The target is a sigma-70 family RNA polymerase sigma factor from Eubacteriales, possibly a single domain of it. Its site is a helical surface, acidic at one end and a mixture of hydrophobic and basic side chains at the other.

Target sequence: MIELNIKKDYIEKTKEYLKNLRVKLTKKDMLKDEIEILKERQSLNDGIEYGCSIQNSSYKSIADLIESYDTQITHREAQIDKIDFSMRMYEIYSRELTDTEKNIINLRYLKNKRKNGSFEYIAEKLKYSKSQVARMHDEAIEKLAFYIYGEEATYV

Starting minibinder, 68 residues: DVLREAYREWRRTISGFARQQRRAARRIARLRRQGSNPRELRRFMRLYNRLNVRMGATTEAFLEFVNQ

Co-folded model of the target and the binder:
């Protein structure tokens, strides 16, 4: 096995990259909820437009409102598409990690909701010692740093 | 090689949006000939425009990745 000698700056860059992915995933969940609300509002106004179609100056205003909701939905769908692209790139970078390494990274950085991703929690959940989790985490970060940044991340 | 993988993912995503857009265009053409359902025509025209925006956002994400 070739030991990776990863520069400290790139270890920290990799951790920051993973923390930013979590922020994006949280934003995606929020965007999905907002889209659902906007679709409900658009559907309600679509029914009103149908009922008001002939004799009311408010009909033009309602049609403008429906188009406004559509624009807001599209903007949010576009933001989700950017996040989805970022997540597919992470899947590519992480392909060579072991299943255990992926689970540790996911619990530490990406699935950390209300309960923390502490090494104690991860060790309990995956049935390893805290020391084993810390070592596997450090190795996974070094592998990811190399996959993301290449030889630039390594000592010359 | 990571760049080639990013290009393939971009290409896949764009192709998916383009397929949906072609379907929307066919629906738009049919609805225009029928002339009897202006609400559905507007709905599919909005979908067509939405797919343009989504393709643009995907391309922007790809270019940001390439230029990091």
């Amino acid at each position: 096995m070739i030991e990776l000698n990863i520069k400290k700056d790139y270890i920290e860059k990799t951790k920051e990259y993973l923390k930013n992915l979590r922020v994006k995933l949280t934003k995606k969940d929020m965007l999905k909820d907002e889209i659902e609300i906007l679709k409900e509002r658009q559907s309600l106004n679509d029914g009103i437009e149908y009922g008001c179609s002939i004799q009311n100056s408010s009909y033009k205003s309602i049609a403008d409102l429906i188009e406004s909701y559509d624009t807001q939905i599209t903007h949010r769908e576009a933001q989700i598409d950017k996040i989805d692209f970022s997540m597919r790139m992470y899947e590519i970078y992480s392909r060579e990690l072991t299943d255990t390494e992926k689970n540790i990274i996911n619990l530490r950085y990406l699935k950390n909701k209300r309960k923390n991703g502490s090494f104690e929690y991860i060790a309990e959940k995956l049935k390893y010692s805290k020391s084993q989790v810390a070592r596997m985490h450090d190795e996974a970060i070094e592998k990811l740093a190399f996959y993301i940044y290449g030889e630039e991340a390594t000592y010359v | 090689d990571v760049l080639r993988e990013a290009y393939r993912e971009w290409r896949r995503t764009i192709s998916g949006f383009a397929r949906q857009q072609r379907r929307a265009a066919r629906r738009i053409a049919r609805l225009r000939r029928q002339g009897s359902n202006p609400r559905e025509l507007r709905r599919f025209m909005r979908l067509y425009n939405r797919l343009n925006v989504r393709m643009g956002a995907t391309t922007e994400a790809f270019l940001e990745f390439v230029n990091q």

The binder uses two helices. On the second, Arg39, Arg42, Arg46, Arg50 and Arg54 pair with target carboxylates from Asp46 to Asp81. The far end of that helix and the beginning of the first cover the target's Phe85, Met89, Ile92 and Tyr93. Every structure and change in binding described here is computed, not measured.

The first round combines R46K, R54F and F65L, and is predicted to diminish binding greatly. In the parent sequence, Arg46 forms salt bridges with target Glu67 and Asp70, Arg54 pairs with target Asp81, and Phe65 covers target Met89 and Tyr93. The mutant cannot be placed reliably. Phenylalanine seems a poor partner for an acid, though its share of the loss is unknown.

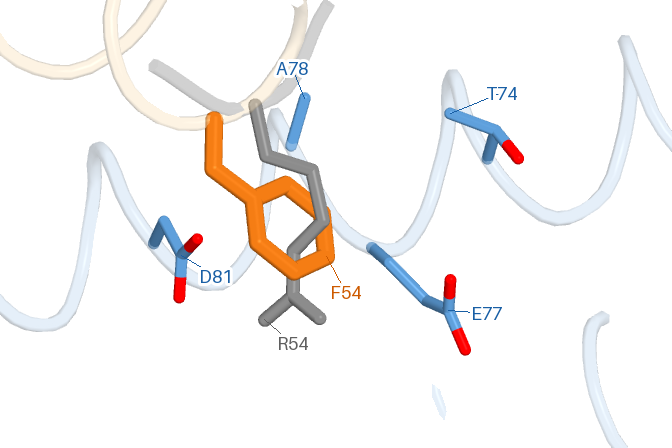
R54F, with the old side chain in gray, the new one in orange, and target Thr74, Glu77, Ala78 and Asp81 in blue. In every panel, a dashed line is a polar contact in that particular model; a bond that most other predictions lack is treated as absent in the text.

R42A with A61Q is also predicted to diminish binding sharply, leaving no dependable model of the complex. The first mutation removes a salt bridge to target Glu49. The second puts a longer, polar side chain where alanine rests against target Lys82 and Phe85, and may crowd them.

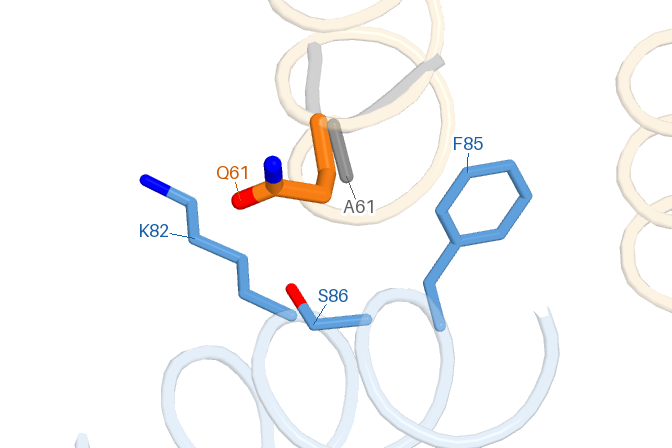
A61Q beside target Lys82, Phe85 and Ser86.

R11A and R22Q, both on the first helix, are predicted to boost binding and enter the parent sequence. Neither position touches the target consistently, before or after. The binder's positive charge falls, but the contacts do not explain the gain.

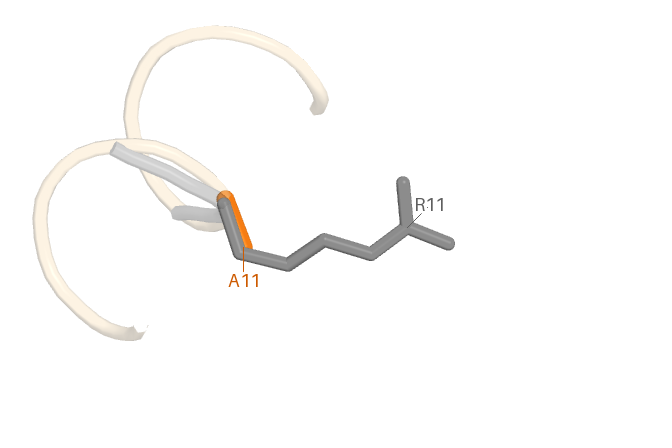
R11A, with no target residue close enough to draw.

Next, V2L, R12K and A57T are predicted to diminish binding severely. Binder Val2 lies against target Tyr93, binder Arg12 sits near the like charge of target Arg88, and binder Ala57 fits against target Ala78 and Lys82. Threonine adds bulk and favors helices less than alanine, a possible cause, but the mutant's placement is too uncertain to tell.

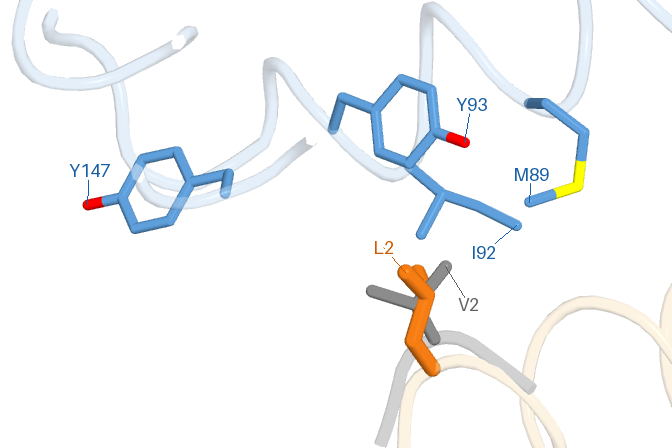
V2L near target Met89, Ile92, Tyr93 and Tyr147.

V2I with V66L is predicted to boost binding, and both are carried forward. Binder Ile2 keeps the contact with target Tyr93 while offering a little more hydrocarbon, and binder Leu66, like the valine before it, has no lasting partner. Elsewhere, binder Arg50 settles against target Glu77. Closer packing may underlie the gain, although neither mutation is tested alone.

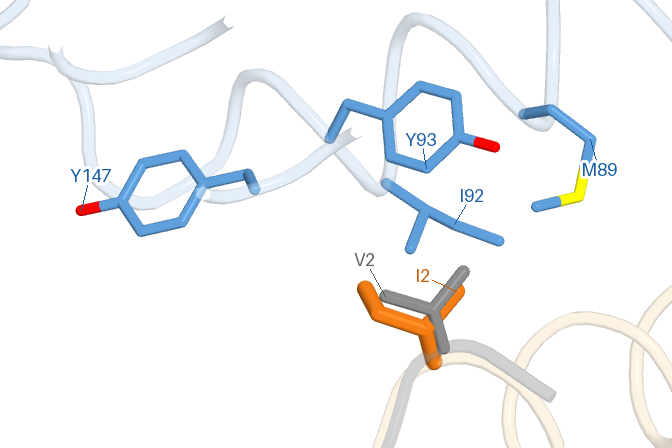
V2I near target Met89, Ile92, Tyr93 and Tyr147.

Together, R54L and E60K are predicted to diminish binding greatly. In the parent sequence, Arg54 pairs with target Glu77 and Asp81, and Glu60 with target Lys82. The mutant docks differently, with its Leu54 against target Arg95 and Tyr147 and its Lys60 unpartnered. Removing one charge and reversing another probably undoes the pairing that aligns the second helix.

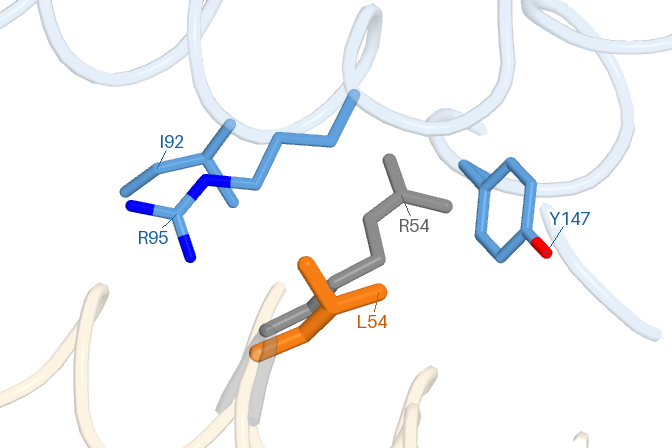
R54L with target Ile92, Arg95 and Tyr147, the old binder overlaid on the new pose.

Pairing R54L with E9R likewise is predicted to diminish binding steeply. Binder Glu9 ordinarily touches target Phe85 and bridges to target Arg88, which an arginine would tend to repel. The binder shifts, neither new side chain holds a contact, and its distant Arg39 lets go of target Asp46.

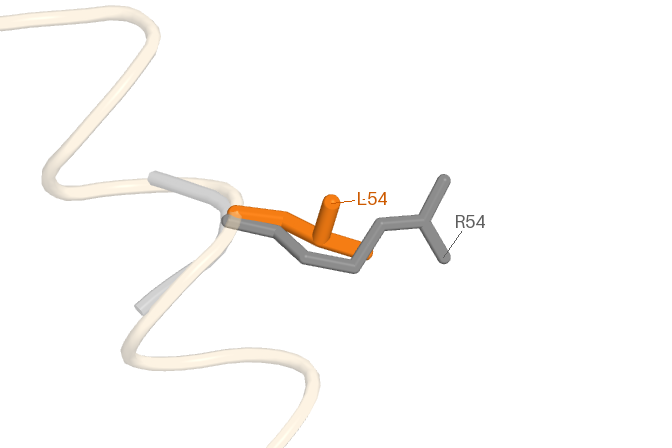
R54L, with the old binder overlaid on the new pose and no target residue near enough to draw.

I2W and E60W are predicted to diminish binding by a wide margin. Binder Trp2 reaches beyond target Tyr93 to Ile92 and Tyr147, hydrogen bonding to the latter's backbone. Binder Trp60 still touches target Lys82 but cannot form the salt bridge, and binder Arg46 loses target Glu67. The added aromatic surface apparently fails to repay the lost ion pairs.

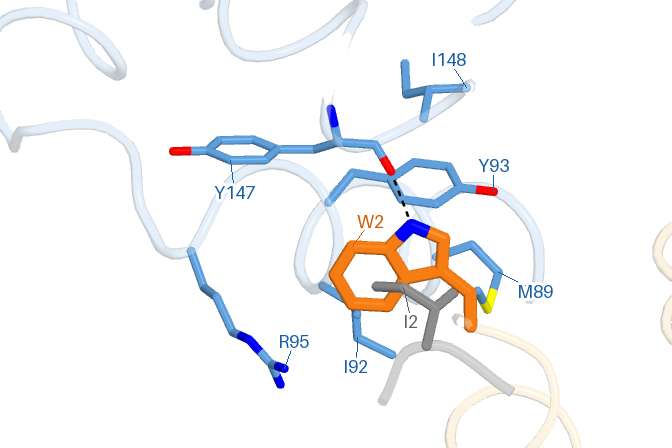
I2W among target Met89, Ile92, Tyr93, Arg95, Tyr147 and Ile148.

The round with A6Y and R42Y is predicted to diminish binding heavily and yields no trustworthy docking. Binder Ala6 sits against target Met89, where a ring may not fit. Binder Arg42 pairs with target Glu49 and hydrogen bonds to target Tyr59, and tyrosine cannot replace its charge.

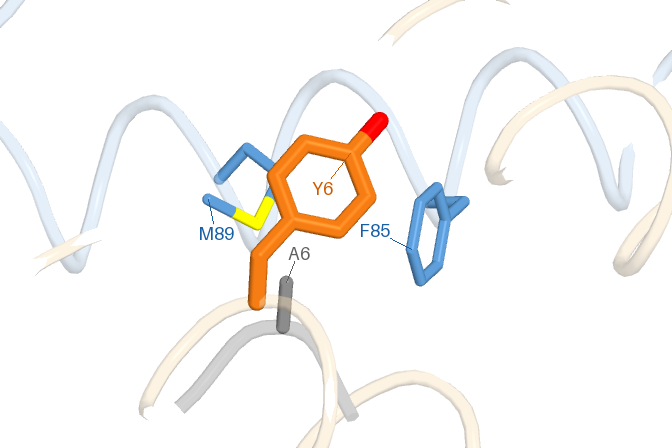
A6Y beside target Phe85 and Met89.

R54N with A57M is predicted to diminish binding greatly. The binder adopts another orientation, in which Asn54 has left target Glu77 and Asp81, and Met57 has left target Ala78 and Lys82. Asparagine is short and neutral, while methionine may overfill the space that alanine occupies.

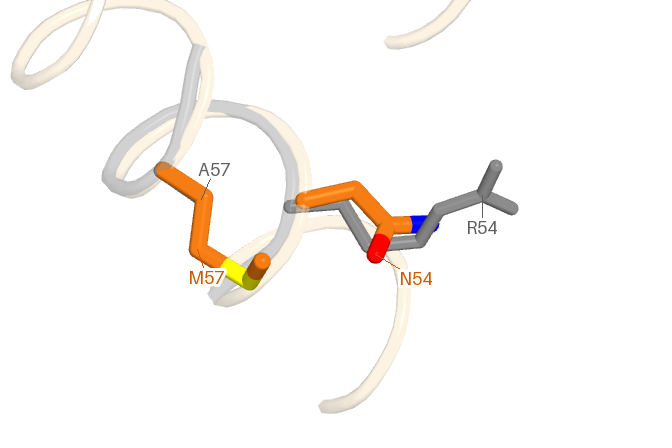
R54N and A57M, with the old binder superimposed on the new pose and no target residue in drawing range.

R8E, Q20E and F62Y leave predicted binding about the same, so the parent sequence stands. Binder positions 8 and 20 have no stable contacts in either form. Binder Tyr62 meets target Phe85 as phenylalanine does, suggesting that the added hydroxyl is tolerated.

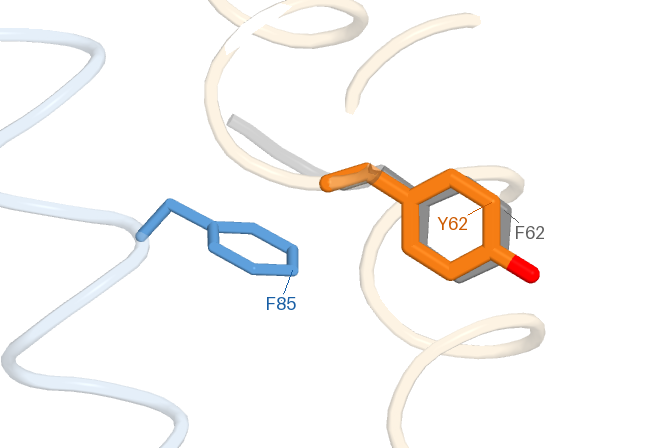
F62Y beside target Phe85.

R46L and R54M are predicted to diminish binding sharply. Binder Leu46 still lies against target Glu67 and Asp70, and binder Met54 against target Glu77, Ala78 and Asp81, but their salt bridges are gone. Binder Thr58 gains hydrogen bonding to target Asp81, while binder Arg42 loses its bond to target Tyr59. Since the packing survives, this acidic surface seems to need complementary charge as well as cover.

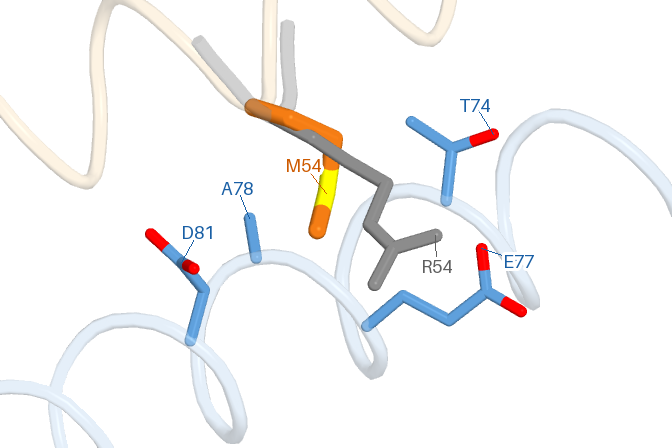
R54M beside target Thr74, Glu77, Ala78 and Asp81.

With E5L and W10L, predicted binding is essentially unchanged, and neither is kept. Binder Leu5 gives up the salt bridge to target Arg95 but rests against that residue and target Ile92. Binder Asp1 takes over the ion pair, which may compensate. Binder position 10 only grazes target Phe85 with either side chain.

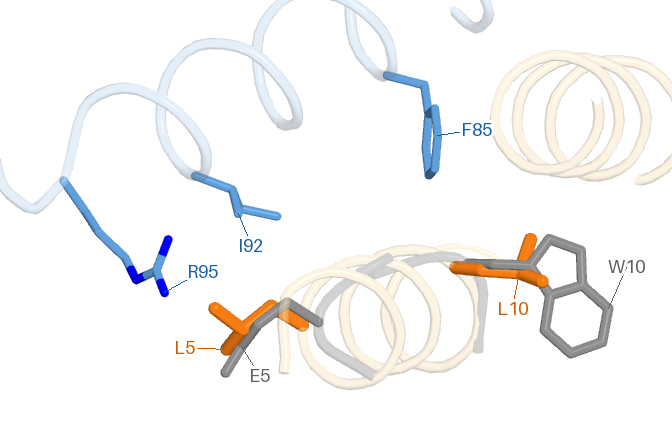
E5L and W10L with target Phe85, Ile92 and Arg95.

E5P, A6T and A57G are predicted to diminish binding severely. The binder docks another way, and these positions lose their respective target partners: Ile92 and Arg95, Met89, and Ala78 and Lys82. Each replacement favors a helix less than the original, so a weakened scaffold is plausible.

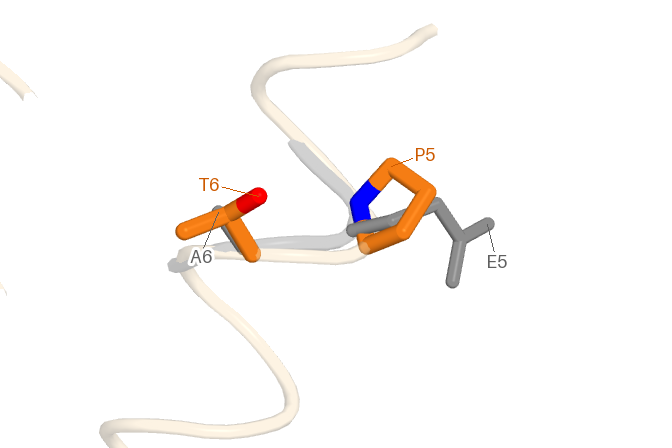
E5P and A6T, with the old binder laid over the new pose and no target residue close enough to show.

R50W with F62V is predicted to diminish binding greatly, and no reliable bound arrangement emerges. Binder Arg50 bridges target Asp70 and Glu77 and hydrogen bonds to target Thr74, a network that tryptophan is unlikely to reproduce. Binder Val62 lacks the ring that meets target Phe85.

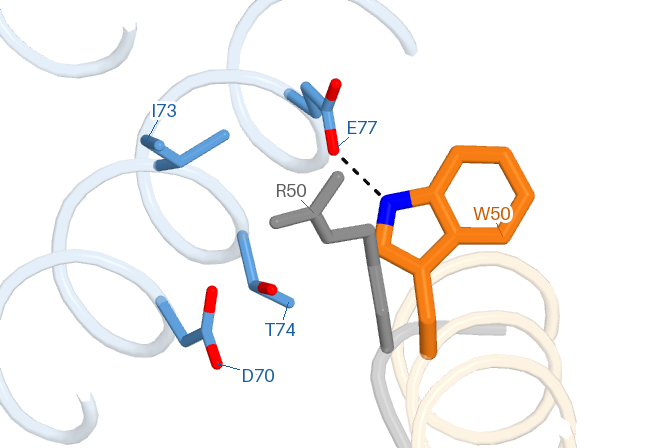
R50W near target Asp70, Ile73, Thr74 and Glu77.

Combining E5P with A57R is predicted to diminish binding steeply. The binder reorients, leaving both positions without a consistent partner. Proline may disturb the first helix, and arginine brings bulk and like charge to where alanine meets target Lys82.

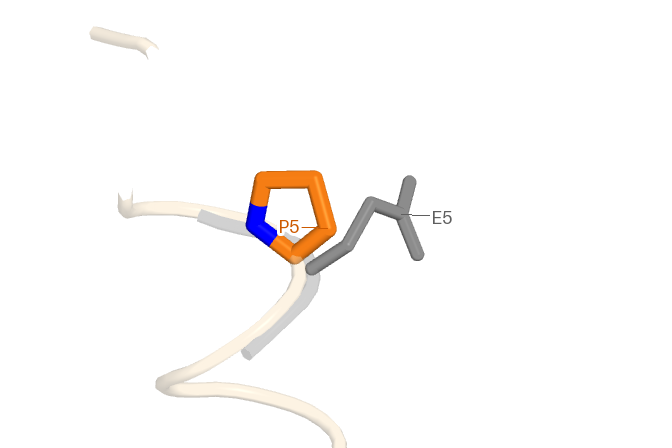
E5P, with the old binder overlaid on the new pose and no target residue near enough to draw.

T13V, R30E and L47I make little difference to predicted binding and are not retained. In the parent sequence, Thr13 only brushes target Arg88, and valine loses that touch. Binder positions 30 and 47 remain without steady contacts. Binder Arg50 packs less closely against target Glu77 but keeps its salt bridges.

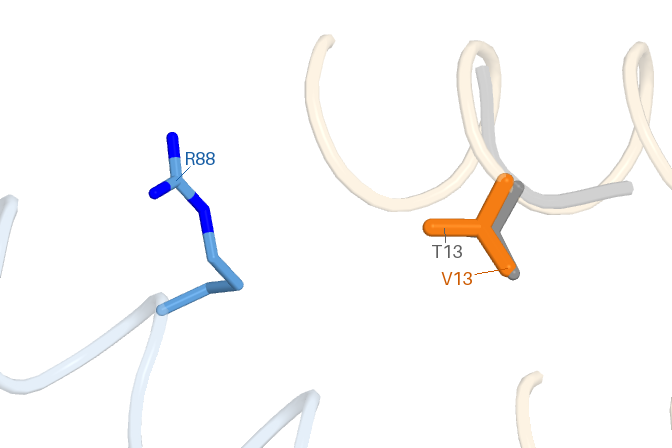
T13V near target Arg88.

E9D, S36D and F65V are predicted to boost binding and are adopted. Binder Asp9 keeps the salt bridge to target Arg88 while withdrawing from target Phe85. Binder Val65 still meets target Met89, and position 36, in the binder's loop, stays unpartnered. Binder Arg12 no longer lies close to target Arg88, and binder Phe17 leaves target Asp81. Reduced repulsion between the arginines may help, but no single mutation can be credited.

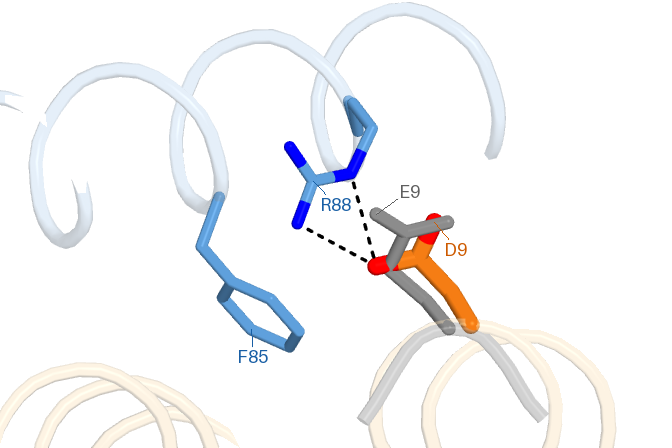
E9D beside target Phe85 and Arg88.

The best design carries V2I, E9D, R11A, R22Q, S36D, F65V and V66L. Together they are predicted to boost binding greatly over the start, with a confidently modelled interface in which binder Gln68 also hydrogen bonds to target Tyr93 and the backbone of target Ile148.

Final sequence: DILREAYRDWARTISGFARQQQRAARRIARLRRQGDNPRELRRFMRLYNRLNVRMGATTEAFLEVLNQ

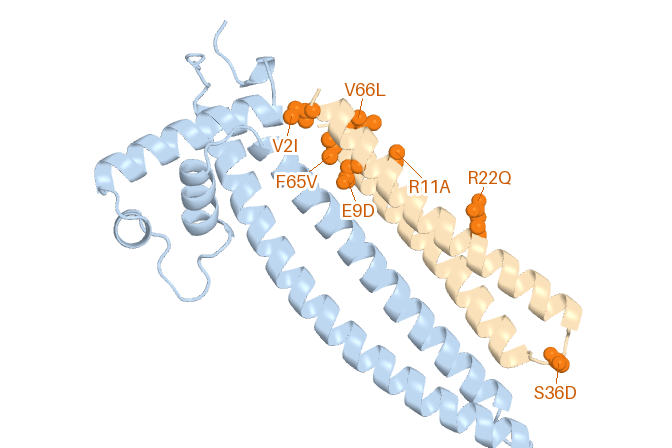
The whole final complex, with the target in pale blue, the binder in pale orange, and side chains that differ from the start as orange spheres.

The predictions favor a binder that matches this surface charge for charge: arginines at positions 39, 42, 46, 50 and 54 along the acidic stretch, and acids at 9 and 60 facing target Arg88 and Lys82. They favor keeping alanine at the close approaches, binder positions 6, 57 and 61. The hydrophobic end suits moderate aliphatic side chains at binder positions 2 and 65 and an aromatic ring at 62. Because the mutations come in groups, these preferences are inferences. The changes to avoid appear to be neutralizing the interface arginines, reversing the paired acids, enlarging the contact alanines, and putting proline or glycine into the helices.